A lone tryptophan sits amid arginines on a strand of the target, a bacterial WGR domain-containing protein. An 85-residue minibinder is modelled against this surface. All structures and binding changes described here come from computation, and none has been checked by measurement.

Target sequence: MSPEPICLRFENVTPPHRKFYEVEVELSLFYPKRLVRRWGRIGARRPRSIRMVMSDPSELARQIGLIAQRRRQHGYQTVVEVRLPVIEASAA

Starting binder: MKIGEIIIKSGNKKLIIILESSSSSDSDTYSMEAYLERNGKKRYYEFDKPLTLEDVRDIVKQFVEDLKELEDGSLIIRIKKERKR

A model of the two together, with the target as the first chain:
Amino acid sequence: MSPEPICLRFENVTPPHRKFYEVEVELSLFYPKRLVRRWGRIGARRPRSIRMVMSDPSELARQIGLIAQRRRQHGYQTVVEVRLPVIEASAA
Amino acid sequence: MKIGEIIIKSGNKKLIIILESSSSSDSDTYSMEAYLERNGKKRYYEFDKPLTLEDVRDIVKQFVEDLKELEDGSLIIRIKKERKR
């Protein structure tokens, strides 16, 4: 599996909607890791959030995939996707 | 102290909401704990602290929408009214 994204942002701006949904993997050296889900109106000062505790890489990948599919089914569009690059042997 | 419990079942999904309150003082804030149990495995959730009642309502609504469409299993949500001070 390709490295999972560390951040995805979805937006649904089809009127009358102005809402977003965000998924972010919190950095950790080891499992368990946290998958942070945020949602609310675009521009909200204090969006709601839930952190899911992920036990292993396959669970993390599966949950990200399920969340992304559900957002697309509900009229959201992906507007940001961040993935970690493959680590290169040569220094930049 | 456990005040009550709400159980909602739909197909292979079960939602159990456990309500708790501090016995010593009234408060406008809450905390939440939750986990999804499926096939003998638990997935834990973590929440900001403190939460307002509106926060709790919005979070529970999101869980209900997600559980209905994403995963079979038992979602246990514990909501505790926090103690002032």

The binder's fourth strand pairs with the target through backbone hydrogen bonds to target Arg51 and Val53. Its helix lies over the target's Trp39 and Ile50, reaching the surrounding arginines with acidic side chains. Each trial mutates the parent sequence, the best design so far, and is judged against it.

Can the Y45R/D66G variant out-bind the parent sequence? No, it is predicted to fall far short. Binder Tyr45, on the pairing strand, rests against target Ile50 and Met52, while Asp66 on the binder's helix forms a salt bridge with target Arg37. The variant cannot be placed reliably. Arginine plausibly suits that greasy patch poorly, and glycine removes a charge and may loosen the helix.

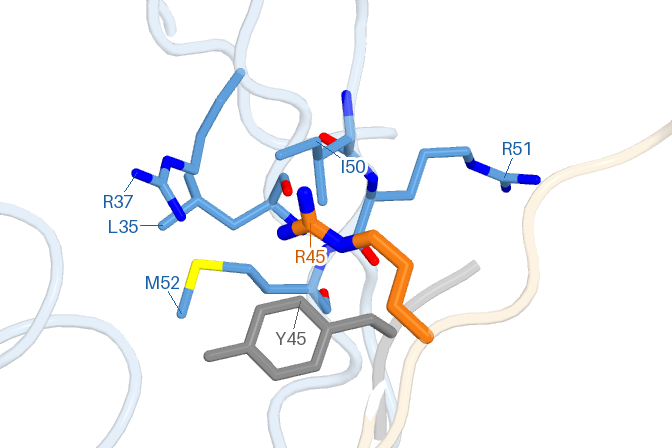
Y45R, laid onto the parent's pose near target Ile50 and Met52, with the old side chain gray, the new one orange and target residues blue. Only one of the repeated predictions is pictured each time, with dashes for its possible hydrogen bonds; the description keeps to bonds found in a majority of the models.

Does F63I/E69K improve complementarity at the interface? No, predicted binding worsens greatly, and no dependable pose emerges. In the parent's helix, Phe63 touches target Ile50, and Glu69 pairs with target Arg70 and hydrogen-bonds to His74. Isoleucine may leave a gap, while lysine would face a charge like its own.

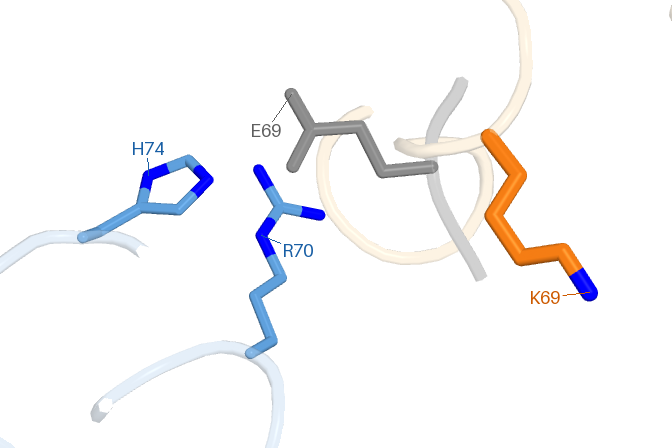
E69K, overlaid on the parent's pose beside target Arg70 and His74.

Does E46W/D58W weaken or strengthen binding? It weakens it sharply in the prediction, leaving the binder's placement uncertain. Binder Glu46 forms salt bridges from the strand to target Arg34 and Arg51, as binder Asp58 does from the helix to target Arg48. Bulky, neutral tryptophans cannot supply those pairings, which may explain the loss.

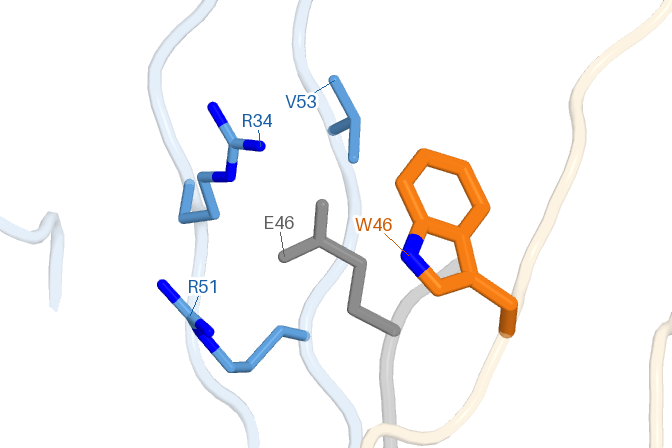
E46W, set onto the parent's pose among target Arg34, Arg51 and Val53.

Y44R/E46D: keep or toss? Toss; modelled binding is probably worse. The backbone hydrogen bonds survive, but the binder's shorter Asp46 keeps the salt bridge to target Arg34 while losing that to Arg51. Binder Arg44 still touches target Val53, as the tyrosine does, yet brings positive charge near target Arg34. Either change could carry a cost.

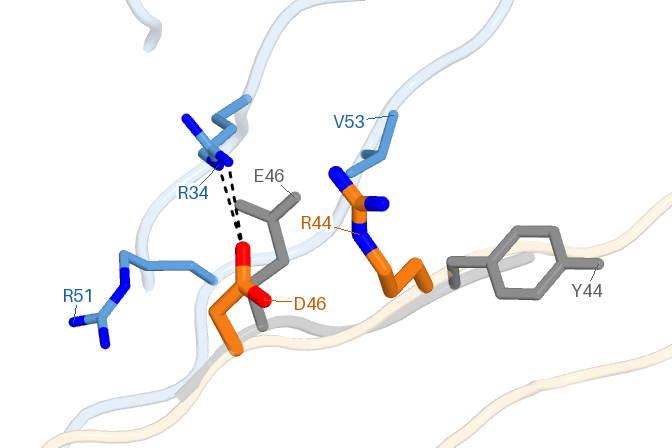
Y44R/E46D with target Arg34, Arg51 and Val53.

True or false: R43F/Q62E would boost affinity? True, predicted affinity rises greatly, and this becomes the parent sequence. On the binder's strand, Phe43 retains packing with target Met52 and Met54, shedding a salt bridge to Glu59 and a like-charge approach to Arg62. On its helix, where Gln62 simply leans on target Trp39, Glu62 adds a hydrogen bond to target Tyr21 and salt bridges to Arg37 and Arg70. An acid seems well matched here, though the mutations are not tested separately.

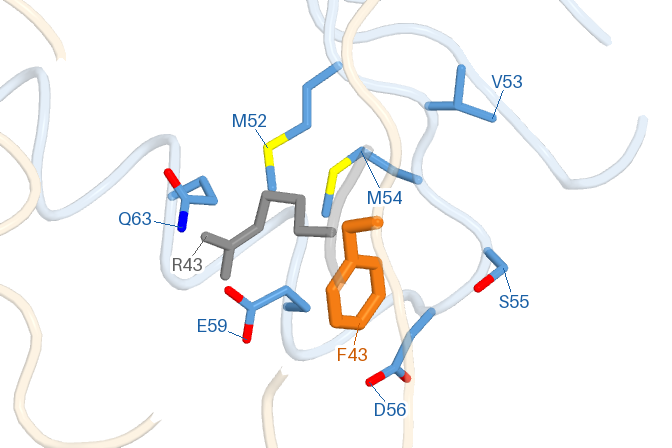
R43F beside target Met52, Met54 and Glu59.

Would the binder bind better or worse after Y45W/E46W? Much worse, by the prediction, with no trustworthy pose. Binder Tyr45 covers target Ile50 and Met52, and binder Glu46 engages target Arg34 and Arg51. Adjacent tryptophans may crowd the paired strands, besides removing the acid.

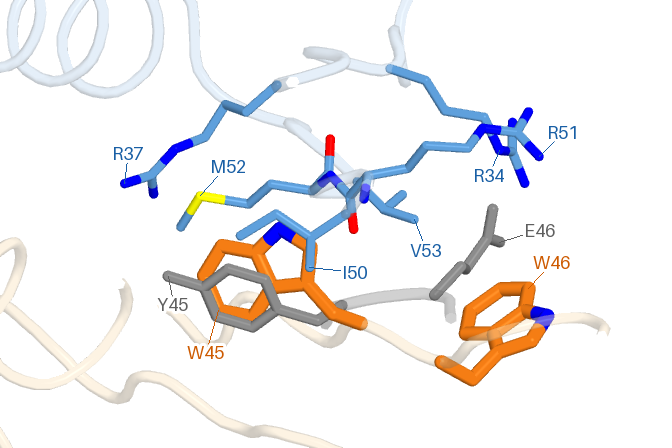
Y45W/E46W, superimposed on the parent's pose near target Arg34, Ile50, Arg51 and Met52.

Can E62L/D66K bind more tightly than the parent sequence? No, it trails far behind in the computation and has no clear docking position. The parent's Glu62 and Asp66 each pair with target Arg37 and Arg70. Making one greasy and the other positive probably turns local attraction into repulsion.

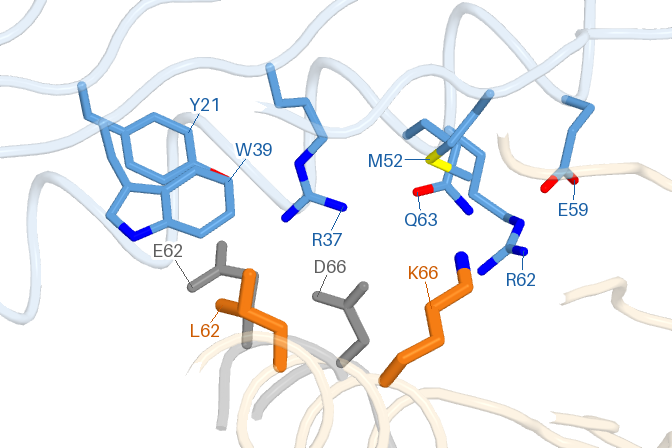
E62L/D66K with target residues including Tyr21, Arg37 and Trp39.

Does E62D/E69V make a better match to the target? No, predicted binding falls steeply, and the new contacts cannot be read with confidence. Aspartate keeps the charge of binder Glu62 but may be too short to reach target Tyr21 and the nearby arginines. Valine cannot reproduce the salt bridge from binder Glu69 to target Arg70.

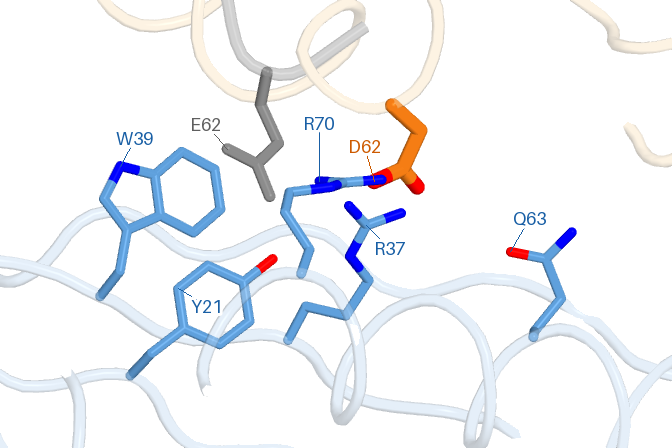
E62D, placed on the parent's pose near target Tyr21, Arg37, Trp39 and Arg70.

Does F43R/Y44K weaken or strengthen binding? It strengthens predicted binding, and both mutations are carried forward. The binder's restored Arg43 touches target Met52 and Gln63 and recovers the salt bridge to Glu59 that phenylalanine cannot make. Binder Lys44 keeps the backbone bond to target Val53 and regains packing against it. Since the phenylalanine proves dispensable, Glu62 looks the likelier source of the earlier gain.

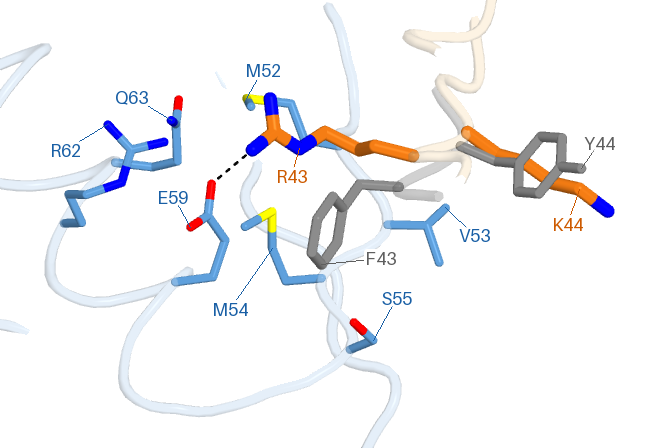
F43R/Y44K alongside target Met52, Val53, Glu59 and Gln63.

K13V/D55E: keep or toss, binding-wise? Toss; computed binding worsens. Binder position 13, on the second strand, has no lasting contact with the target as lysine or valine. On the binder's helix, Glu55 pairs with target Arg46 and Arg48 just as Asp55 does. The contacts do not explain this result.

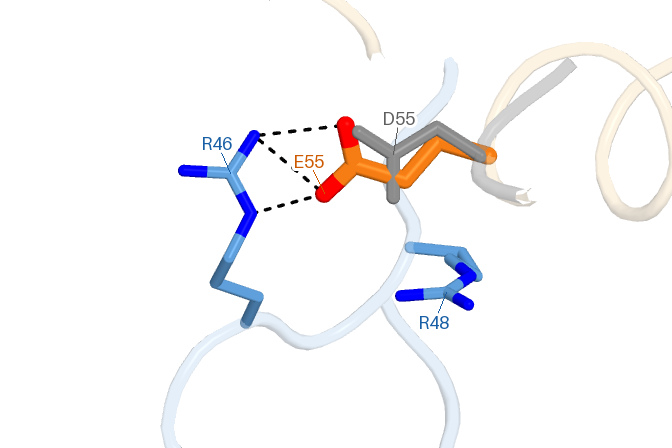
D55E next to target Arg46 and Arg48.

True or false: D55E/E69D would raise affinity? True, modelled affinity goes up, and the variant becomes the parent sequence. Binder Glu55 keeps the salt bridge to target Arg46 but now only packs against Arg48. Binder Asp69 holds the charge pairing with target Arg70 without glutamate's packing. These contacts offer no obvious reason for the gain, and with D55E appearing in a loss too, its companion mutation seems to matter.

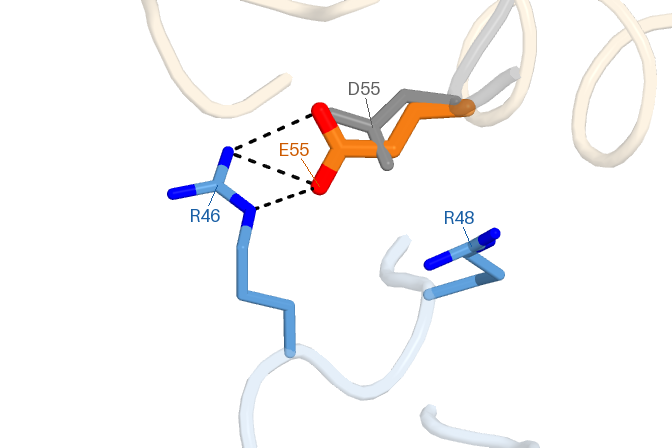
D55E with target Arg46 and Arg48.

Would binding be better or worse after F47V/D66N? Far worse, the prediction says. Phe47, in the binder's loop after the pairing strand, rests on target Ile50, which valine only grazes. Binder Asn66 gives up the salt bridge to target Arg37 and hydrogen-bonds to Arg70 instead. Binder Tyr45 and Glu62 also lose touch with Ile50, suggesting that the central packing loosens.

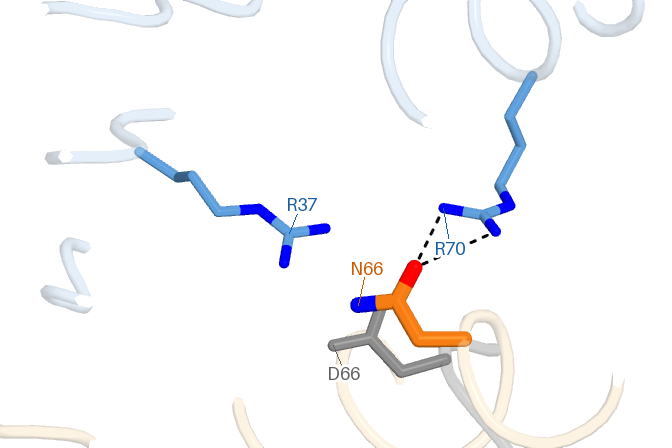
D66N near target Arg37 and Arg70.

Can the E55F/D69Y variant out-bind the parent sequence? No, it is expected to bind far more weakly. Binder Phe55 lies against target Arg46 and Arg48, and binder Tyr69 against target Arg70, but the salt bridges to Arg46 and Arg70 are gone. Aromatic rings can stack on arginine, yet here they seem a poor substitute for charge.

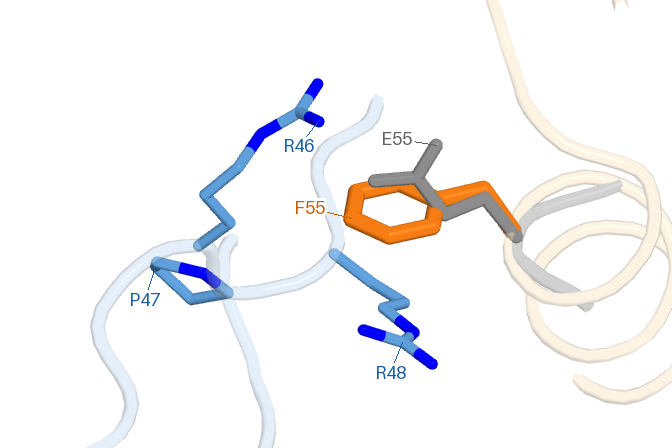
E55F beside target Arg46, Pro47 and Arg48.

Does Y45V/F47M improve the fit at the interface? No, computed binding is much poorer. Binder Val45 still reaches target Ile50 and Met52, and binder Met47 still meets Ile50. However, binder Lys44 and Glu46 lose their packing with target Val53, as binder Glu62 does with Ile50. The broad aromatic rings may support their neighbours in a way other greasy side chains do not.

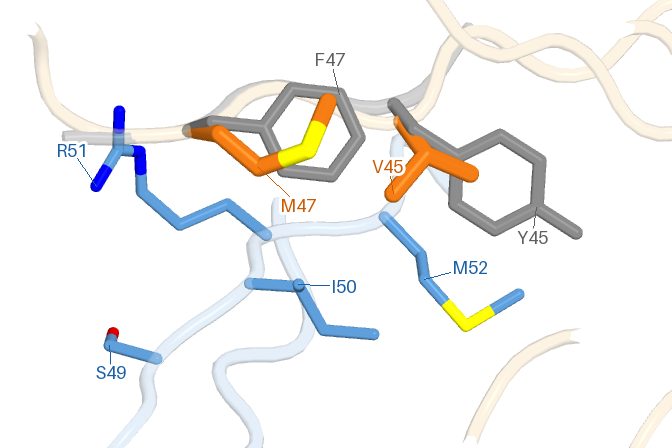
Y45V/F47M along target Ser49, Ile50, Arg51 and Met52.

Does P50D/E55D loosen or tighten binding? It loosens it, according to the prediction. Pro50 in the binder's loop only brushes target Arg46, and its replacement finds no steady partner. Binder Asp55 forms a salt bridge with target Arg48 in place of Arg46. Either the shorter reach or the loss of proline's stiffness could be responsible.

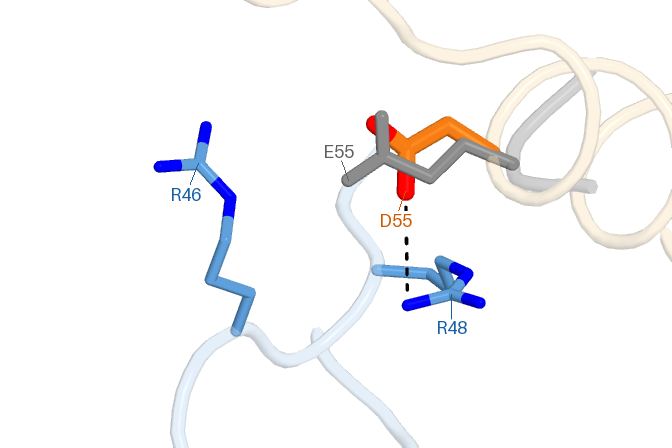
E55D near target Arg46 and Arg48.

E55Q/D66K: keep or toss? Toss; predicted binding drops heavily, with no convincing arrangement of the complex. Glutamine removes the charge that binder Glu55 offers target Arg46, and lysine reverses the one binder Asp66 offers target Arg37. The helix probably becomes too positive for this surface.

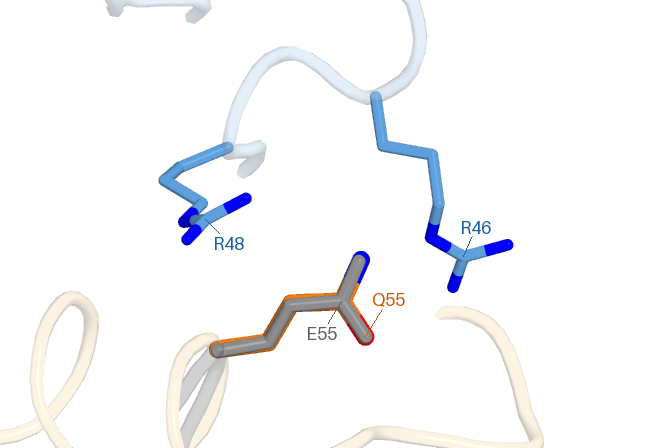
E55Q, mapped onto the parent's pose by target Arg46 and Arg48.

True or false: E55I/F63W would boost affinity? False; computed affinity goes far down, and the binder's position is unresolved. Isoleucine cannot pair with target Arg46 as binder Glu55 does. Tryptophan may be too large where binder Phe63 meets target Ile50, and the earlier loss involving F63I would also fit a need for phenylalanine's shape.

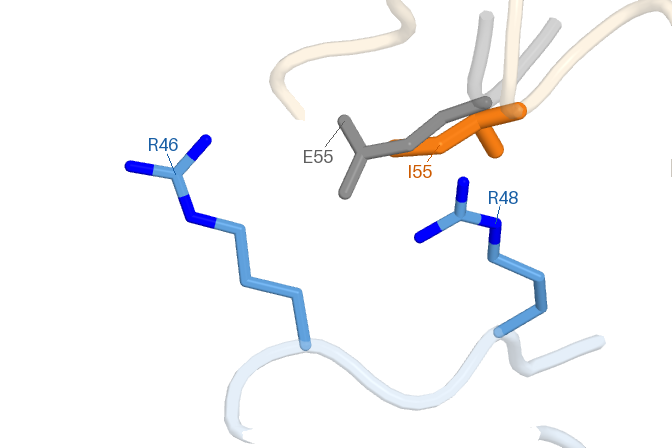
E55I with target Arg46 and Arg48.

Would the binder hold on better or worse after R43V/E54T? Worse, in the model. Binder Val43 keeps contact with target Met52 but loses arginine's reach to Glu59 and Gln63. On the binder's helix, Thr54 scarcely meets target Arg48, with which Glu54 forms a salt bridge. Lost charge pairing is a plausible cause at either position.

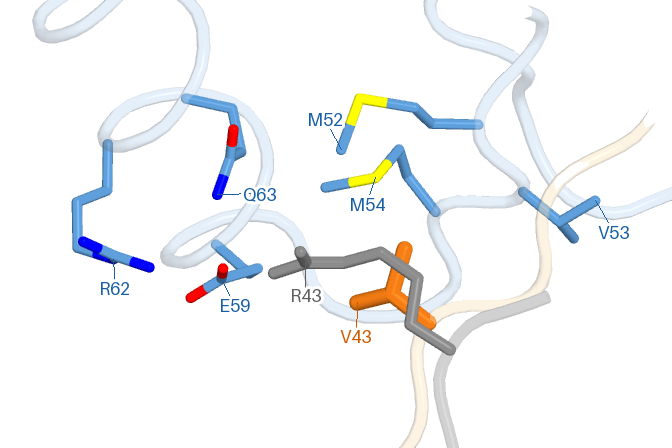
R43V near target Met52, Glu59 and Gln63.

Can E46D/E62V out-bind the parent sequence? No, it is predicted to lag far behind, and no reliable pose is found. Shortening binder Glu46 may again cost the salt bridge to target Arg51. Valine can replace neither binder Glu62's hydrogen bond to target Tyr21 nor its pairing with Arg37.

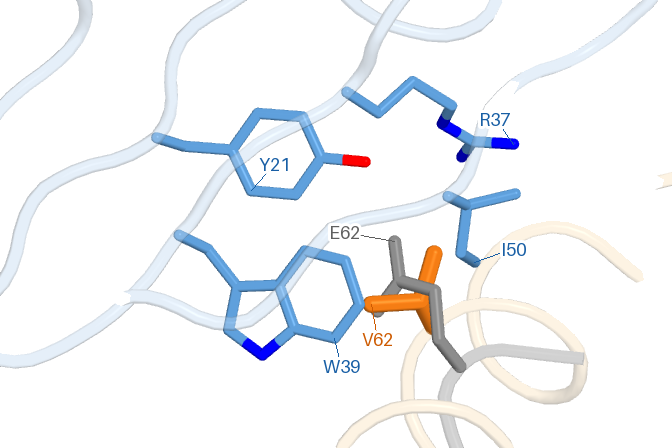
E62V with target Tyr21, Arg37, Trp39 and Ile50.

The best design overall carries Y44K/D55E/Q62E/E69D, with position 43 back at its original arginine. It is predicted to bind far better than the starting binder, and its interface is modelled with confidence.

Final sequence: MKIGEIIIKSGNKKLIIILESSSSSDSDTYSMEAYLERNGKKRKYEFDKPLTLEEVRDIVKEFVEDLKDLEDGSLIIRIKKERKR

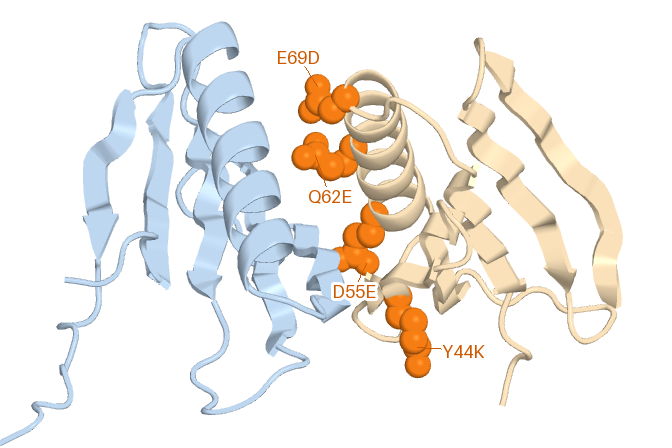
The whole final complex, with the target pale blue, the binder pale orange and side chains that differ from the start as orange spheres.

The predictions favor a binder that covers the target's small greasy centre and surrounds it with acids. In that centre, they favor the binder's aromatic Tyr45, Phe47 and Phe63 on target Ile50, with binder Ile59 also reaching target Trp39. Along the pairing strand, binder Arg43 suits target Glu59, binder Lys44 lies against target Val53, and binder Glu46 has the length to engage target Arg34 and Arg51.

On the binder's helix, the predictions favor glutamate at 62, where it meets target Tyr21, Arg37 and Trp39. Acids at binder positions 54, 55 and 58 answer the target's Arg46 and Arg48 patch, and those at 65, 66 and 69 answer its Arg37 and Arg70 patch. Because the mutations come in pairs, each single preference is an inference. Taken together, the predictions argue against neutralizing or reversing the interface acids, shortening binder Glu46 or Glu62, and making the central aromatics either smaller or larger.